The target is a bacterial C4-type zinc ribbon domain-containing protein.

Target sequence: MGEVKRLEMTMRVLIQLQNCDSQIRDFQSKKATAPVKIQRLEEGLKLAEKQLEEELDQLELLKKERRQAEQDIEDLENQINKSNIKLANIKSNKEYKAALKEIGDLNTGKGNLEDKVLGIMEEIETLEERCAVSKARKKDLEEKFEKDRDEVLKTLEAIDKDLKSLEKKRERFCQIIDEDLLRRYDSLKEHRGGLAINPVIQGVCQGCHMGIPPQKFNELVRGEELMSCPHCMRIIYWSEDKRFQDVGV

Starting minibinder sequence: GSSFDAFSILLKDEDGEEHELLVAVRKRGGKEKSNVLLEDKNTGEFYAVKADPDLLKLIEEYQNADEDEKEEIADEIMELAQELIEEDD

The two are predicted to dock like this:
Amino acid sequence: MGEVKRLEMTMRVLIQLQNCDSQIRDFQSKKATAPVKIQRLEEGLKLAEKQLEEELDQLELLKKERRQAEQDIEDLENQINKSNIKLANIKSNKEYKAALKEIGDLNTGKGNLEDKVLGIMEEIETLEERCAVSKARKKDLEEKFEKDRDEVLKTLEAIDKDLKSLEKKRERFCQIIDEDLLRRYDSLKEHRGGLAINPVIQGVCQGCHMGIPPQKFNELVRGEELMSCPHCMRIIYWSEDKRFQDVGV
Amino acid sequence: GSSFDAFSILLKDEDGEEHELLVAVRKRGGKEKSNVLLEDKNTGEFYAVKADPDLLKLIEEYQNADEDEKEEIADEIMELAQELIEEDD
């Protein structure tokens, strides 16, 4: 009479302990993904920051090139002006024609630089637009990062509370279970994919999916002692034993 | 060997329905924390309370009581167990 109730309590506690351990494992798995999630968000933001920095550096280089070309144009204008002043004082036809050719060459060079400046100005305008787009994208990513990070941290706090509660519940079950049985449970859990206890359905162990020998199955149906699957050593119970249905639902 | 005794206590709720309370009591009064574990089989809820001397006495009285007396003792067990749970919280 007391032994039948002791078996019933032992099995119900073991089933609940396994449910508790499964929940602990699930929460620990969720918690373990948080550093990866945060790292991916940070990497995305760092990439956007690097791209913007590179575009701003390119823009500054183009502006420097524009300023240099504009200075070169000014230098050529000064040379043309000086040559025109000299031209007014030349008395030799030979020297006069050579000076006109020199001024013509200077004007051609100036025109080429003016075309270059126009091309640089077009590149600057295009790159300024790209910088504006990249700045907006970076700002959007910063706002998303802060929101998503806060959500991850809030989720972690909730998980830690749930884990504390589950660990307390686990301790309560462990205080009742015999130490040898608890060690056996822990060993099976560790070596059998987290399932130390399972039902037998239609004579088949649901842990290893092997059939239970008829004599052992008849003993399992009687339900008078704690039994193990002869193939996987998991603790077993008959799925239709009402004592063990709906435990922890 | 076993480290606990187990038995059933029958309770009636306010609607008159019977509920089975499965109780585990540790056999030895060791120096370690001794607990009484109770499961309400209707809800599946487990309660762990310290092994209070008054609680243990009520449990023993339940085991030795006549059927008429058991109902009243079961109510006292549940009331005291609930108080002990709240004190630990």

All structures and binding effects described here were predicted by computer, and none is an experimental result.

The first variant was L22K, on the binder's second strand, where the leucine packed against the target's E8 and M9. This substitution was expected to hurt badly, and no reliable binding pose emerged. Lysine might look like a partner for the acidic E8, but it probably brought a charge into a spot where M9 needed a nonpolar neighbor. The starting design stayed in place.

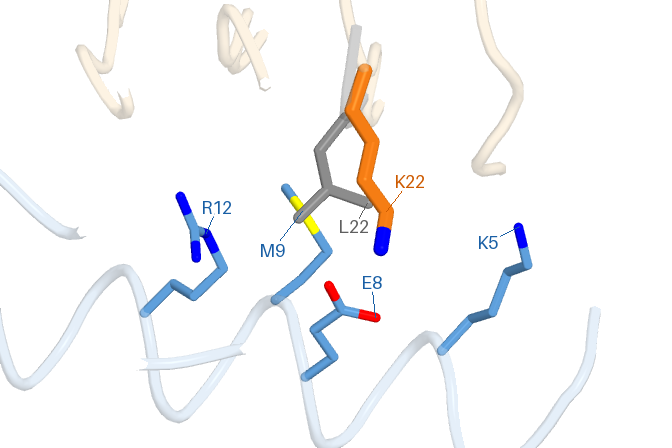
L22K with the target's K5, E8, M9 and R12, showing the old side chain in gray, the new one in orange and the target's residues in blue. The close-ups each come from a single predicted structure, whose polar contacts are dashed; some don't hold up in repeat predictions, and the text doesn't count them.

On the binder's first strand, S8D replaced a serine that hydrogen-bonded to the target's K5. The change was computed to be unfavorable, and the model could not place the binder with confidence. An aspartate could in principle form a salt bridge with K5, but that lysine already had one with the binder's E20. A second acid nearby may have added more repulsion than attraction, so the serine was kept.

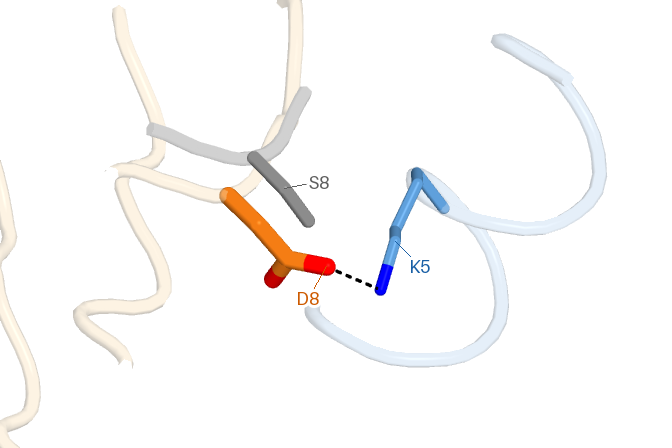
S8D and the target's K5.

A48G removed the methyl group of a fourth-strand alanine that rested against the target's R172. It was expected to help, and this variant became the best design so far. The glycine hardly reached R172, while elsewhere the binder's R26 gained a hydrogen bond to the backbone of the target's I176. The extra room may have let the binder's sheet settle differently against the target, although the contacts do not establish that.

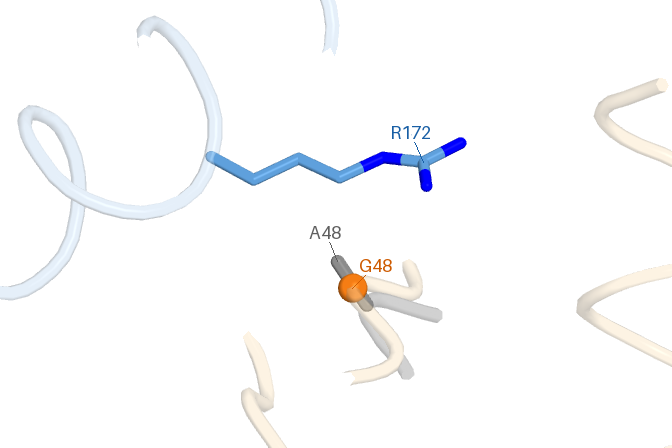
A48G beside the target's R172.

With G48 in place, the next variant was E39W. The glutamate, on the binder's third strand, lay against the target's R12 and formed a salt bridge with it. The computed effect was strongly unfavorable, with no dependable pose. Tryptophan can stack on an arginine, but here it gave up the charge pairing and added a bulky ring, and either could have been responsible.

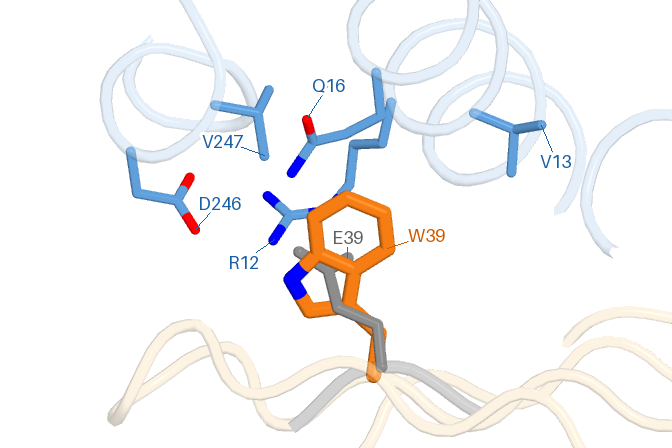
E39W with the target's R12, V13, Q16, D246 and V247.

F46L altered a fourth-strand phenylalanine that packed against the target's M9, R12, V13, Q16 and F173. Although leucine is also hydrophobic, the swap was expected to hurt severely. The model found no convincing arrangement for the complex. A branched side chain may have fitted this surface poorly in this particular design, but without a pose the cause remained uncertain. The binder kept F46.

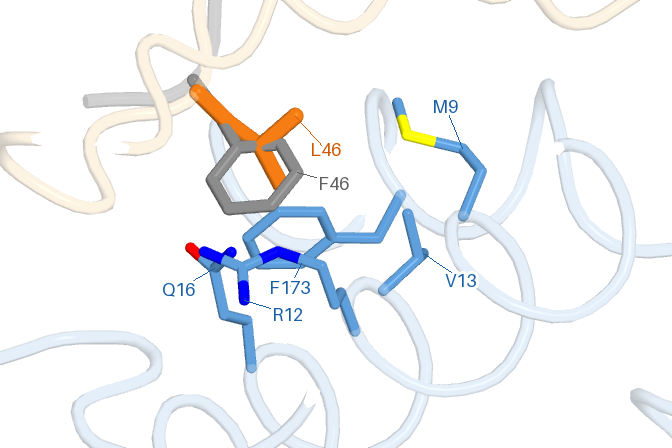
F46L among the target's M9, R12, V13, Q16 and F173.

I85Q lay on the binder's second helix, where the isoleucine made no consistent contact with the target. This substitution was computed to be favorable, making A48G/I85Q the best design so far. The glutamine packed against the target's R172 and hydrogen-bonded to it, and the binder's D89 gained a salt bridge to the same arginine. Across the interface, the binder's S8 traded packing against the target's K5 for a hydrogen bond. Glutamine's amide oxygen can accept a hydrogen bond from arginine, as isoleucine cannot, which likely helped bring the end of the binder into the interface.

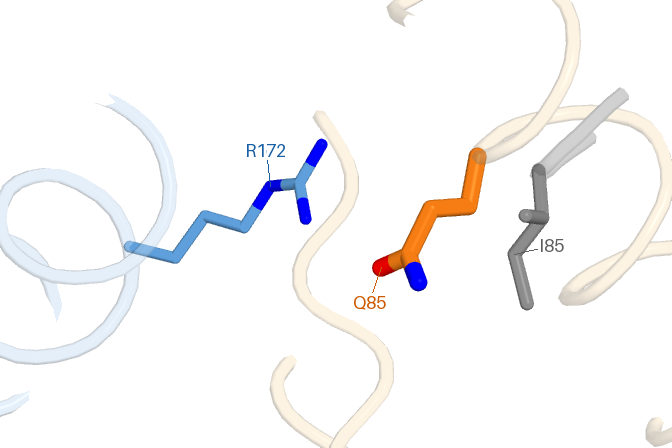
I85Q and the target's R172.

R26K exchanged one positive residue for another on the binder's second strand. The arginine packed on the target's I176 and hydrogen-bonded to its backbone. Predicted binding was essentially unchanged. Lysine still packed on I176 but bonded to the backbones of the target's Q175 and I177 instead, while the binder's R28 lost its own bond to the Q175 backbone. Both side chains are long and end in hydrogen bond donors, which may explain why either served. R26 was retained.

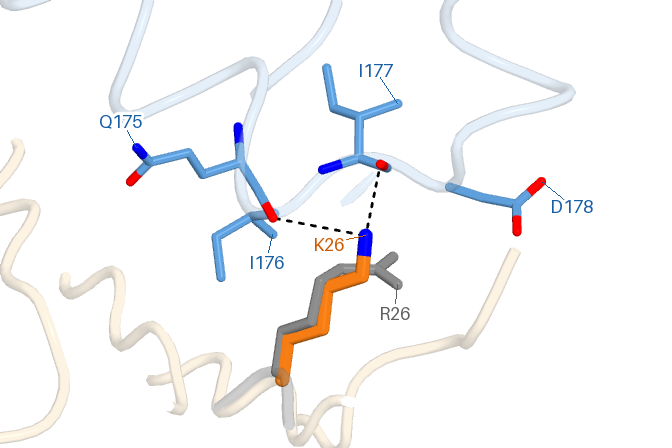
R26K with the target's Q175, I176, I177 and D178.

Position 46 came up again with F46V. In the best design so far, the phenylalanine was packing against the target's Q16 and F173. The substitution was expected neither to help nor to hurt, and it was not carried forward. Valine kept the contact with F173, the binder's L37 picked up packing on the target's R172, and the binder's E39 formed a hydrogen bond to Q16. These adjustments may have made up for the missing ring. The contacts do not explain why valine was tolerated when leucine was not, and the comparison is imperfect because only the valine variant included Q85.

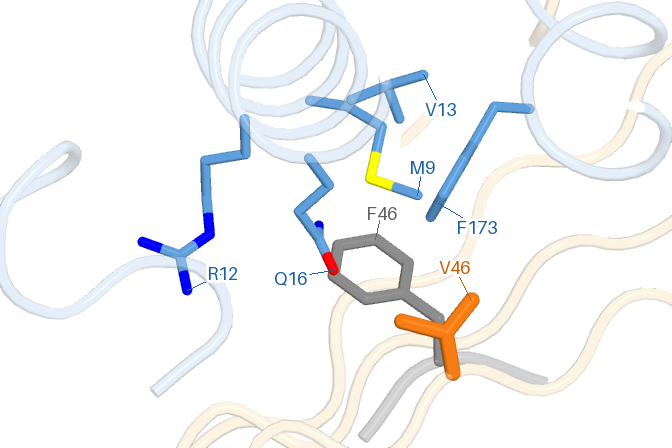
F46V among the target's M9, R12, V13, Q16 and F173.

In a binder loop, K41N replaced a lysine that formed a salt bridge with the target's E8 and packed against its R12, close to that arginine's positive charge. The result was computed to be unfavorable. Asparagine lost the salt bridge and only grazed R12. The lysine's reach and its attraction to E8 apparently outweighed any repulsion from R12, and K41 stayed.

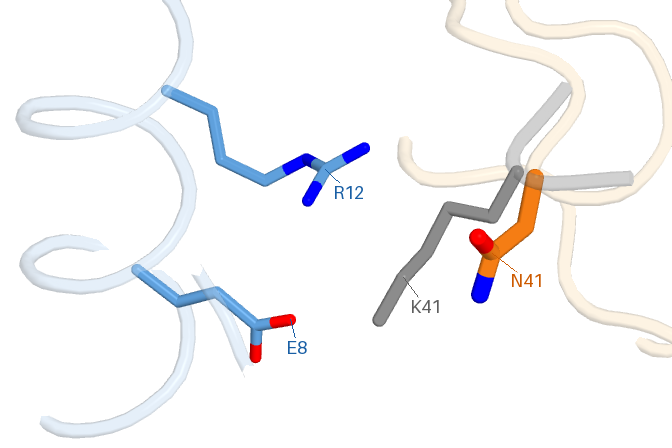
K41N with the target's E8 and R12.

G1R put an arginine at the binder's N-terminus, where the glycine just brushed the target's D178. It made no appreciable difference to predicted binding and was left behind. Despite the acidic residue nearby, the arginine formed no lasting contact with the target, perhaps because a free chain end was too mobile to hold a salt bridge.

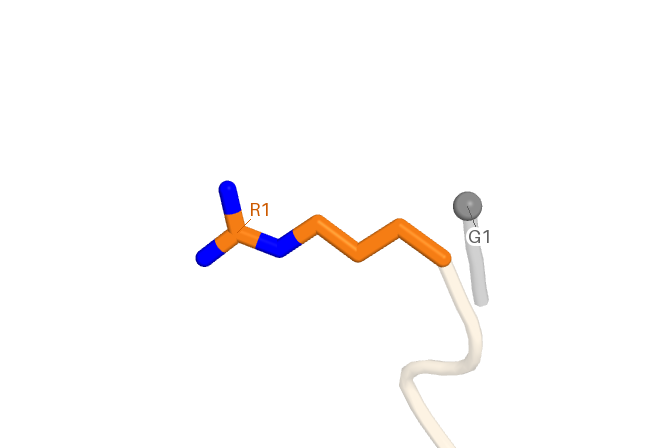
G1R, with no target residue close enough to be drawn.

E39Q swapped the binder's glutamate, still salt-bridged to the target's R12, for a neutral residue of nearly the same shape. A large unfavorable effect was computed. The glutamine packed on R12 and hydrogen-bonded to it, and the binder's D88 gained a salt bridge with the target's R172, but these did not compensate. Together with E39W, this suggested that the negative charge itself mattered at position 39, since keeping the size and a hydrogen bond was not enough.

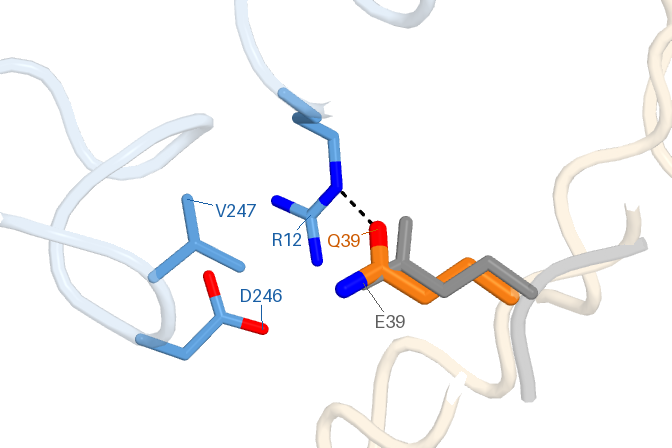
E39Q with the target's R12, D246 and V247.

R26F placed an aromatic ring where the binder's arginine had packed on the target's I176 and bonded to its backbone. This was expected to hurt a great deal, and no trustworthy pose was obtained. Phenylalanine could offer isoleucine a nonpolar surface, but its side chain cannot donate a hydrogen bond. Since lysine had been tolerated, the position seemed to need a flexible, positively charged side chain able to reach the target's backbone carbonyls.

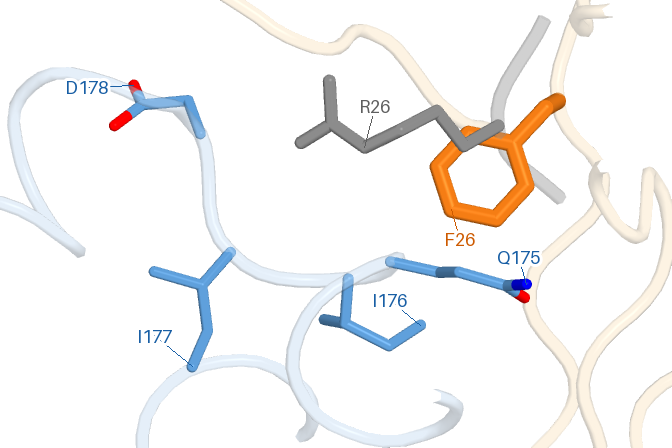
R26F with the target's Q175, I176, I177 and D178.

A24G trimmed a second-strand alanine of the binder that packed against the target's M9 and I176. The model expected it to help, and it joined A48G and I85Q in the best design so far. The glycine made only glancing contact with those two residues, but its surroundings shifted. The binder's D5 gained a salt bridge with the target's R6, its A6 packed on M9, and its R26 packed on the target's D178, while its F4 lost a backbone hydrogen bond to R6. As with A48G, removing a methyl group may have allowed neighboring residues to sit more snugly on the target.

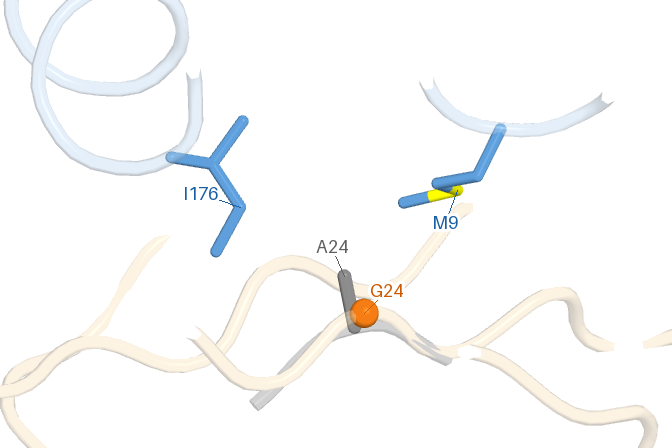
A24G with the target's M9 and I176.

On the binder's third strand, L37S replaced a leucine that packed against the target's M9, V13, F173 and I176. The computed effect was about neutral, so the leucine remained. Serine kept only the I176 contact. The binder's F46 gained packing on V13, and its Q85 lost the hydrogen bond to the target's R172. F46 may have covered part of the vacated surface, but the contacts do not fully explain why so much packing could be lost at so little cost.

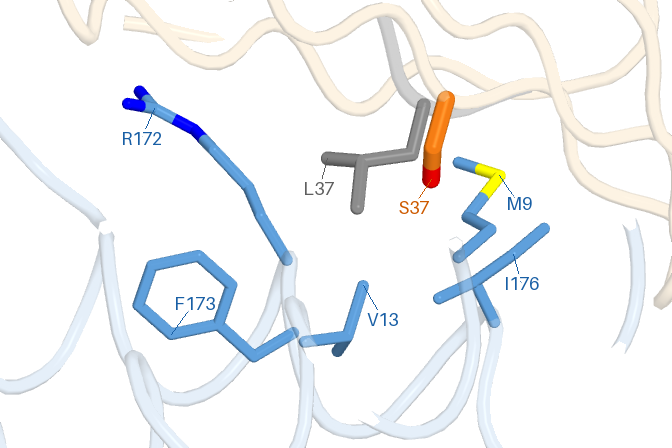
L37S with the target's M9, V13, R172, F173 and I176.

F4M changed a first-strand phenylalanine of the binder that lay against the target's R6, M9 and I176. It was expected to hurt. Methionine packed on the same residues and added a backbone hydrogen bond to R6. However, the binder's A6 lost its contact with M9, and its R26 and R28 lost their bonds to the backbones of the target's I176 and Q175. The rigid ring may have held this edge of the sheet in position better than a flexible chain could, and F4 was kept.

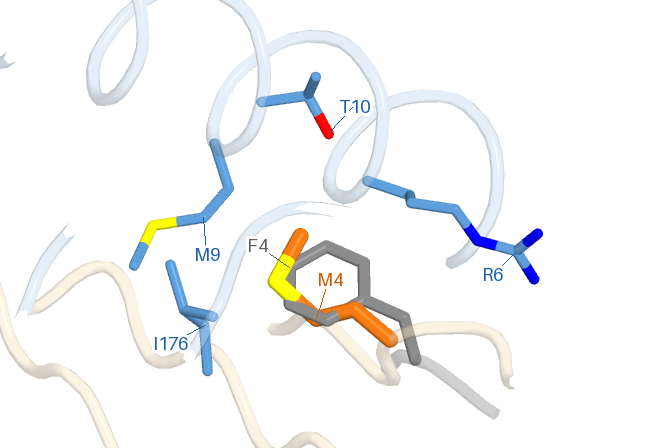
F4M with the target's R6, M9, T10 and I176.

The best design overall was A24G/A48G/I85Q. It was computed to be far more favorable than the starting design, and its interface was predicted with confidence.

Final sequence: GSSFDAFSILLKDEDGEEHELLVGVRKRGGKEKSNVLLEDKNTGEFYGVKADPDLLKLIEEYQNADEDEKEEIADEIMELAQELQEEDD

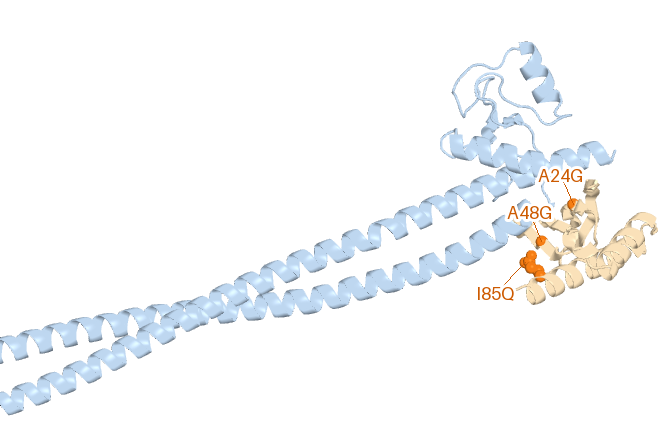
The final complex, with the target in pale blue, the binder in pale orange and the side chains that differ from the start as orange spheres.

For this target, the predictions favor a binder sheet that covers the helical patch formed by M9, V13, F173 and I176, with phenylalanine at binder position 4 and leucine at 22. Glycine is preferred to alanine at 24 and 48, possibly to let the sheet settle. L37 and F46 also cover the patch, but size alone is a poor guide there, since serine at 37 and valine at 46 were tolerated while leucine at 46, in an earlier design, was not.

Around that patch, the predictions favor well-matched polar partners: a negative charge at binder position 39 for the target's R12, lysine at 41 for its E8, serine at 8 for its K5, glutamine at 85 for its R172, and arginine or lysine at 26 for the backbone around its I176. They argue against neutralizing position 39, shortening the lysine at 41, putting an aromatic ring at 26 or trading the ring at 4 for methionine. They also caution against adding a charge just because an opposite one lies nearby, which was computed to be unfavorable at positions 8 and 22 and to bring nothing at position 1.